# Fitting a minibinder to a DUF3168 domain

How does a small helical protein hold on to a surface where oily side chains sit right beside charged ones? Covering nonpolar groups pays, but covering a charge costs it its water, and something has to make up for that. This is the problem posed by our site on a DUF3168 domain-containing protein from unclassified Bacteroidota.

Here is the target: MKRIYEGVAKLIQDNVFEIAWIDQDTGQLEYYTLRPGLDFPAALIDVSYTDCQNNGAGQEQRCTVEINVRLVFEVWSEANMAAPESVRDLALSFYDIIDKVRLALHARKIATGEVLYRTSVRPERREDGLKVFNMSFRCKTTEK

And here is the starting minibinder, 86 residues long: SNREKMDKLQEEIEEVLRNSGHPGAEKVLEKLRERKEKILEKISDLREAVRSFRNIFLNLVVRYMGGKLSAEDMKKINELFEKAMQ

Predicted structure:
Amino acid sequence: MKRIYEGVAKLIQDNVFEIAWIDQDTGQLEYYTLRPGLDFPAALIDVSYTDCQNNGAGQEQRCTVEINVRLVFEVWSEANMAAPESVRDLALSFYDIIDKVRLALHARKIATGEVLYRTSVRPERREDGLKVFNMSFRCKTTEK
Amino acid sequence: SNREKMDKLQEEIEEVLRNSGHPGAEKVLEKLRERKEKILEKISDLREAVRSFRNIFLNLVVRYMGGKLSAEDMKKINELFEKAMQ
């Protein structure tokens, strides 16, 4: 899991310069009092093995790996002071950044050789003034 | 060169932000300078570099100024970005 996490984080770091914070998703958006202790825009990465099957008679396993990347943005806190064009331009920047993350990860090989394929992008509804998109990826790996 | 164009763009944005008087403007400028150097190091296409710079700028204004940039100042900045992409 560590190798896959690090590979994904490196691809985002090297290719999406708008992302200010890359970290494991450890509940930073769920467990805070005033605001998360992150810089924004942030990418929070979760890696899980969802299907591990024995590969022959040995100890080797072929695993499906699911990777979720939460892309986290702040929105205008005082929208009545911003020009309407500025609010629109900020929202467009979120979509640009999301697309750059897709381009950095989809059909791309991480350092350990696994190839990532995007499976979904879903907005996440929140009550705390953050705009969050969940971008999911899948790859296969061999555990020895 | 891309450095000359990006340095000029940054200087023009700095003038607008300093004239805005917002206390967060200096932090935006500090972070923007850092990100400009990374962009210039890694992005060779001018339009792509300016587009990334604009995305970063907008998100920094939200972060450090609470989005409190006047419509007049934002219009000036948008014109600077459009000119830089030409």

All the structures and effects we discuss are computed, with predicted complexes judged at their interface, and nothing is measured. Each variant is built on the best design so far, which we call the reference, and replaces it only if predicted to bind better. Changes are always in the binder.

## The polar contacts and their neighbors

We begin with R63K/A71H. R63, on helix 3, forms salt bridges with target D39 and E74 and a hydrogen bond to the target's L38 backbone, though it also lies near the like charge of target R35. A71 rests against target A83. The variant is predicted to bind worse, and the model cannot place it reliably. Lysine may not reproduce arginine's spread of hydrogen bonds, or histidine may be too large for alanine's spot.

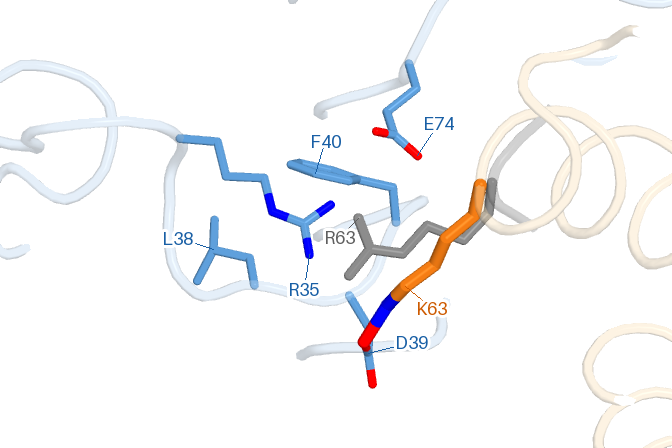
R63K near target D39 and E74, with the old side chain in gray, the new one in orange and target residues in blue. Dashes in these pictures mark polar contacts in a single prediction; the text follows the consensus of the predictions, so the two can differ.

Next comes K38L/N55Y. K38 grazes target F17, while N55 hydrogen-bonds to target E18 and lies against S93. The predicted effect is strongly negative, with no dependable binding geometry. A tyrosine ring may be too bulky at 55, though we cannot separate that from losing the lysine.

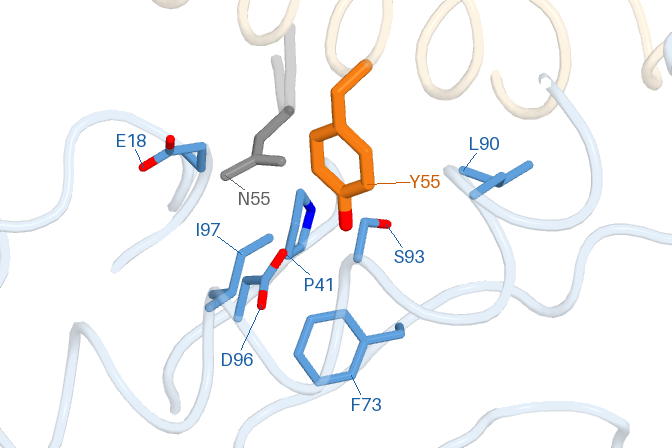
N55Y among target E18, S93, D96 and I97.

In K42D/I56F/Y64L, the old residues contact target F17, E18 and, faintly, D39, respectively. This combination is expected to hurt badly, and its placement is uncertain. Aspartate plausibly offers F17 less nonpolar surface than lysine's long chain, while adding negative charge near an acidic loop.

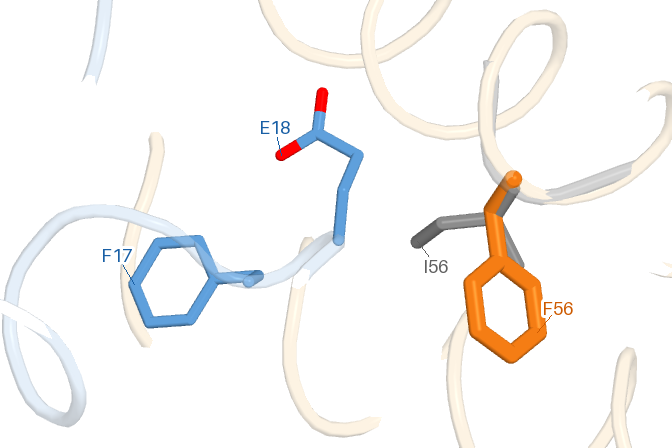
I56F near target F17 and E18, with the variant laid onto the reference pose.

Now take R35E/G67E. Binder R35 hydrogen-bonds to the backbone of target F17 and leans on A20; G67 just brushes target W76 and A82. By the model, the variant is much less likely to bind, and no clear arrangement emerges. Glutamate cannot donate arginine's hydrogen bond, and the binder's loop may also need glycine's flexibility.

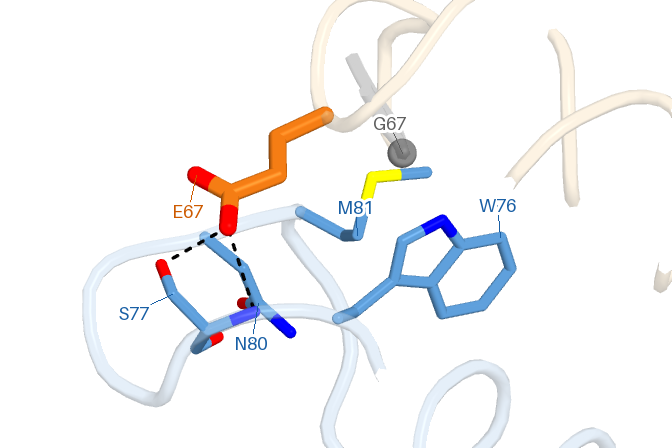
G67E beside target W76, S77, N80 and M81.

S52A/V62L/R63K alters S52, which hydrogen-bonds to target E18 and K100, and V62, which nestles against target E74, V75, W76 and L90. It also revisits the salt-bridging R63. The result is predicted to be strongly deleterious, again without a trustworthy complex. Lysine at 63 has now appeared in two unfavorable variants, but never alone, and leucine could also crowd valine's niche.

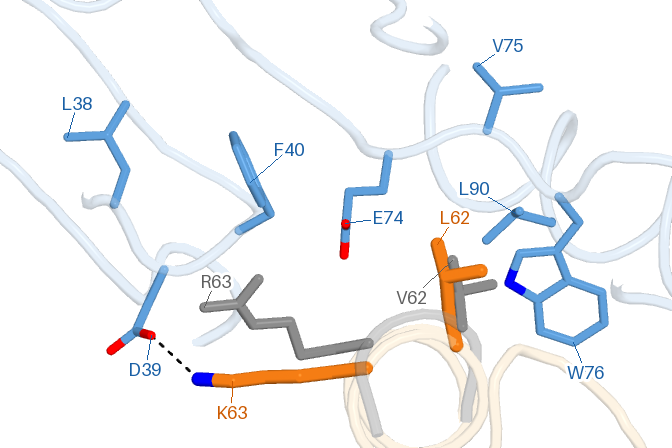
V62L and R63K with target D39, E74, V75, W76 and L90.

N55F/K68F replaces the asparagine bonded to target E18 and a loop lysine that touches target M81 and pairs with E78. Predicted binding is far worse, and the model settles on no position. Phenylalanine can supply neither polar interaction, and a ring at 55 again raises the suspicion of crowding.

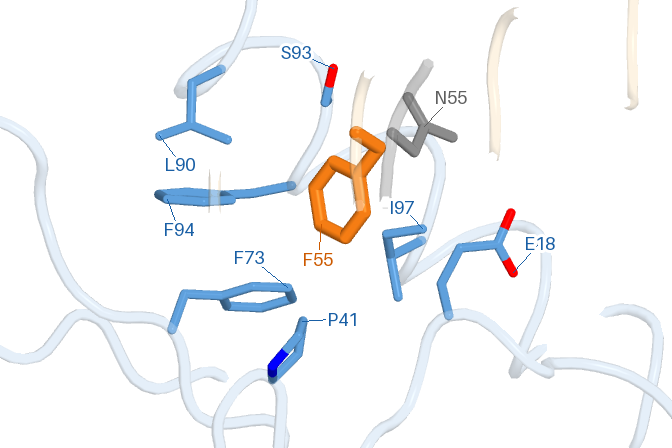
N55F among target E18, P41, L90, S93 and I97.

## The middle of helix 3

R35A/N55D trims the arginine that reaches the target's F17 backbone and puts a charge on E18's partner. The predicted effect is negative. Binder A35 makes no lasting contact, and D55 lies against target S93 and D96, close to the negative charges of both E18 and D96. Binder G66 gains a backbone hydrogen bond to target N80, while K68 loses its packing with target E78. Repulsion and the missing arginine are both plausible costs.

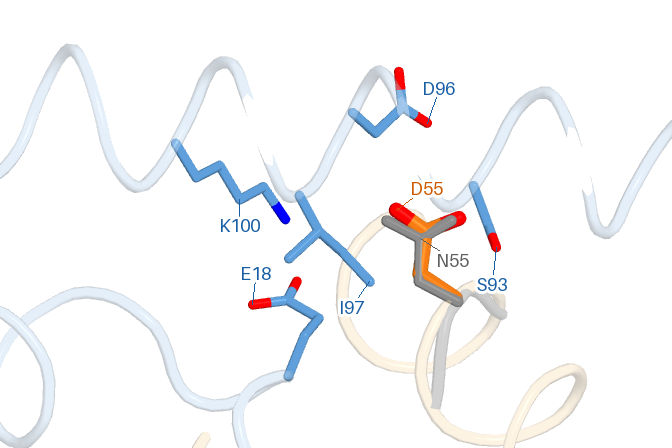
N55D with target E18, S93, D96 and K100.

Consider K36M/N59L. K36 has no consistent partner, whereas N59 touches target P41 and hydrogen-bonds to S93. This variant is predicted to bind worse. M36 stays unengaged, and L59 keeps P41 but gives up the hydrogen bond without finding new partners, which looks like a poor trade. Elsewhere the picture is mixed: binder N78 gains a bond to target D89, for instance, and binder S52 loses its bond to E18.

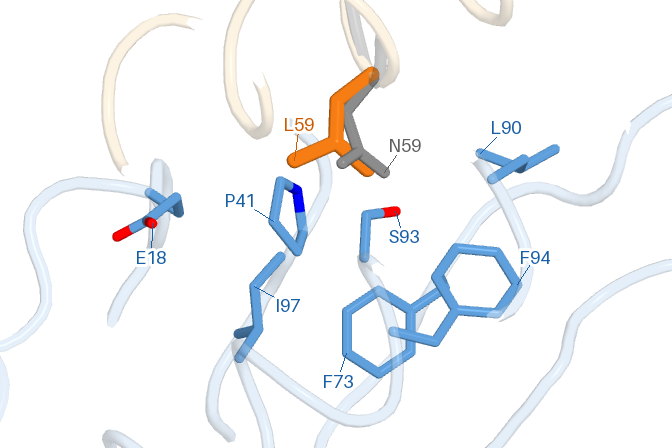
N59L facing target P41, F73, L90, S93 and F94.

N55T/N59L changes both asparagines, the partners of target E18 and S93. The pair is expected to hurt a great deal, and we get no reliable contacts to inspect. Perhaps giving up both amides is too costly when leucine brings so little in return. The original design is still our reference.

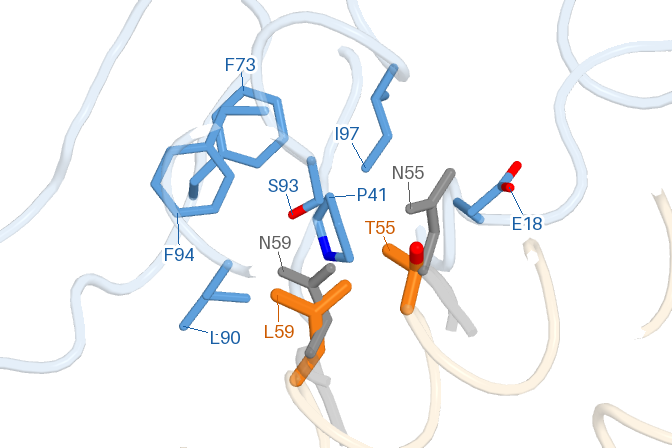
N55T and N59L near target E18, P41, S93 and I97.

Then we have N59F/R63H/L69I. N59 contacts target P41 and S93, R63 bridges to target D39 and E74, and L69 lightly touches target M81. The variant is predicted to be beneficial and becomes the reference. F59 now meets target P41, F73, L90, F94 and I97, along with E18 and S93. H63 gives up the salt bridges but hydrogen-bonds to E74, and it is no longer seen near target R35. I69 skims target W76.

The broad ring apparently fills a hydrophobic pocket that leucine could not span. That is the most appealing explanation, but the three changes share the credit.

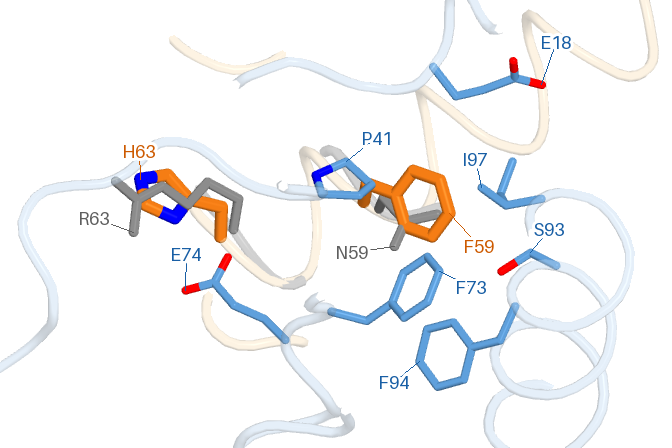
N59F and R63H with target P41, F73, E74, F94 and I97.

## Around the hydrophobic pocket

On this new reference we try R35E/L58M. Binder R35 now bonds to the backbones of target F17 and E18, and L58 sits against target D89 and L90. The predicted effect is sharply negative, with the binder's position unresolved. Every variant lacking R35 has fared worse, which suggests that its hydrogen bonds matter, although methionine's part is unknown.

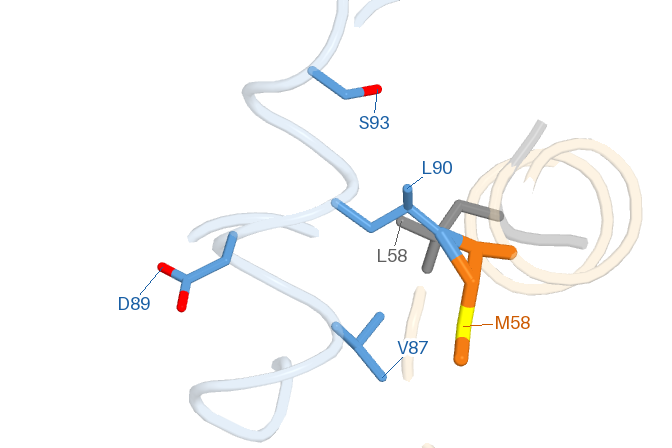
L58M beside target V87, D89, L90 and S93.

I56R/G66K puts positive charges where I56 contacts target E18 and G66 grazes target W76. The model finds this variant far less likely to bind and offers no credible complex. Adding cations near an acidic surface is evidently not enough; the long side chains may not fit, or the loop may depend on its glycine.

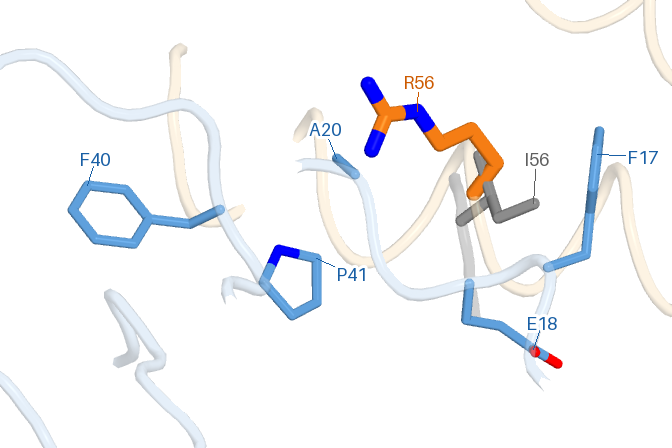
I56R near target F17, E18, A20 and F40.

With R54W/F59I, we replace a salt bridge to target D89 and the ring in the pocket. This is predicted to be highly deleterious, and the docking is uncertain. Tryptophan cannot pair with a charge as arginine does, and isoleucine probably reaches less of the pocket.

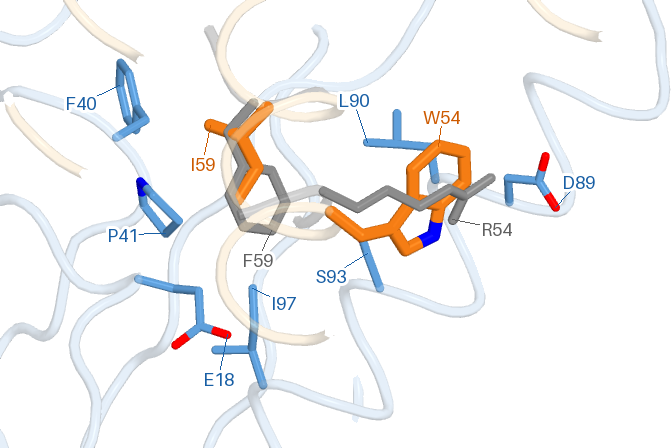
R54W and F59I with target P41, D89, L90 and I97.

I56V/F59L/G67N shortens the side chain against target E18, swaps the pocket ring for leucine, and alters the glycine brushing target W76. Binding is predicted to be much worse, with no well-defined complex. The result fits the other aliphatic replacements at 59, though either companion change could contribute. The reference keeps F59.

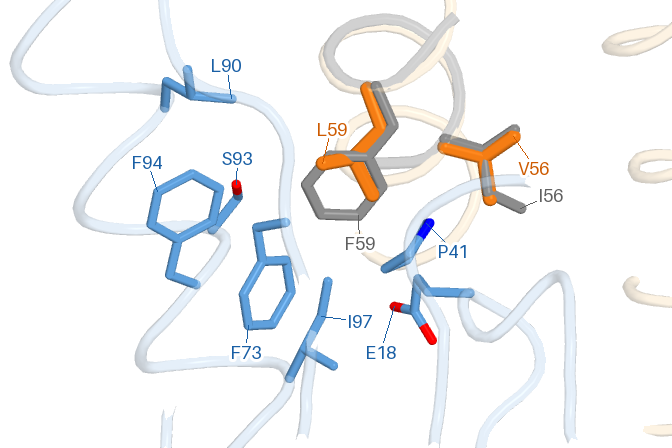
I56V and F59L near target E18, P41, F73 and F94.

## The target loop at F17 and E18

Now for I39L/N55T. I39, on helix 2, has no stable target contact, and N55 in this reference hydrogen-bonds to target E18 and D96. The variant is predicted to bind far better, so both changes are carried forward. L39 reaches target F17, and T55 rests against E18 without those hydrogen bonds. Binder R54 gains a bond to target S86, and binder R35 and H63 pick up target A20 and F40. F59 loses touch with E18 and S93, and L58 with D89.

Recall that threonine at 55 was part of an unfavorable variant alongside L59. Its value may depend on having F59 nearby, or the gain may come mainly from L39 covering F17.

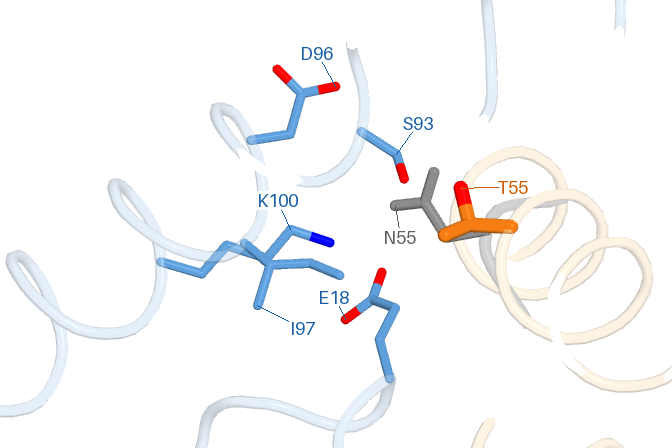
N55T with target E18, S93, D96 and I97.

K38R/S52I changes K38, which now lies against target F17, and S52, the hydrogen-bond partner of target E18 and K100. The pair is expected to help, and it becomes the reference. R38 hydrogen-bonds to the backbone of target Q13, while I52 trades serine's polar bonds for packing against F17 and E18. More nonpolar cover for F17 and a new backbone anchor could each explain the gain.

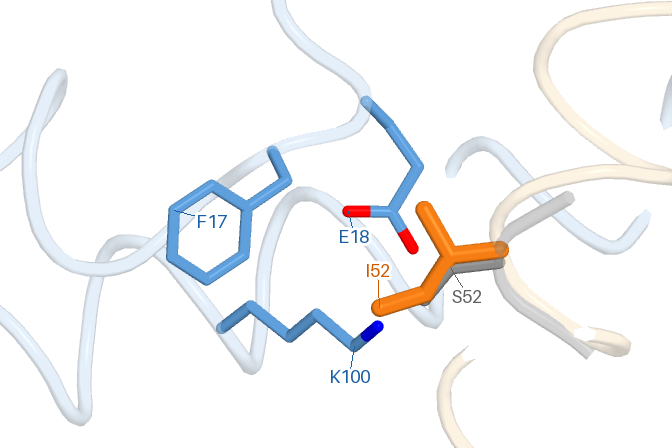
S52I beside target F17, E18 and K100.

## The whole interface

That variant is the overall best, carrying K38R/I39L/S52I/N55T/N59F/R63H/L69I. It is predicted to bind far better than the start, and its modelled interface is confident.

Its sequence is: SNREKMDKLQEEIEEVLRNSGHPGAEKVLEKLRERKERLLEKISDLREAVRIFRTIFLFLVVHYMGGKISAEDMKKINELFEKAMQ

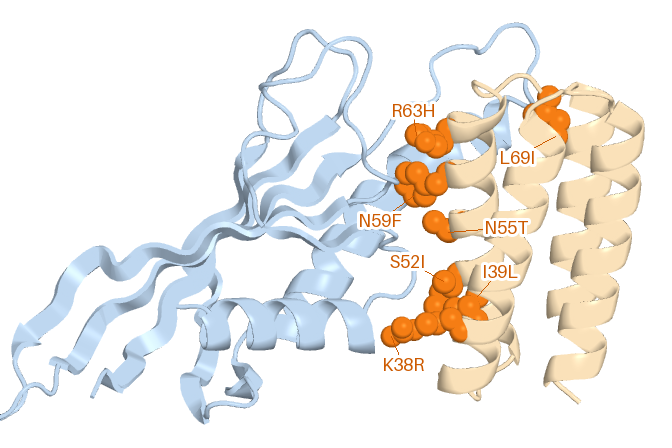
The final complex, with the target in pale blue, the binder in pale orange and side chains that differ from the start as orange spheres.

So what does this target want? Remembering that no change was tested alone, the predictions favor phenylalanine at binder position 59, in the pocket lined by target P41, F73, L90, F94 and I97. They also favor nonpolar cover for two target aromatics: binder L39, I43, I52 and the stem of K42 around F17, and binder L58, V61, V62 and I69 around W76.

Around that core, the favored design places its polar groups precisely. Binder R35 and R38 bond to the target backbone, R54 pairs with target D89, and H63 bonds to target E74. At 55, compact, uncharged threonine suits the design when F59 and L39 are present.

The predictions lean against leucine or isoleucine at 59, rings or a negative charge at 55, lysine at 63, and losing binder R35. They also counsel caution with I56 and the loop glycines 66 and 67, since every variant that altered them is predicted to bind far worse.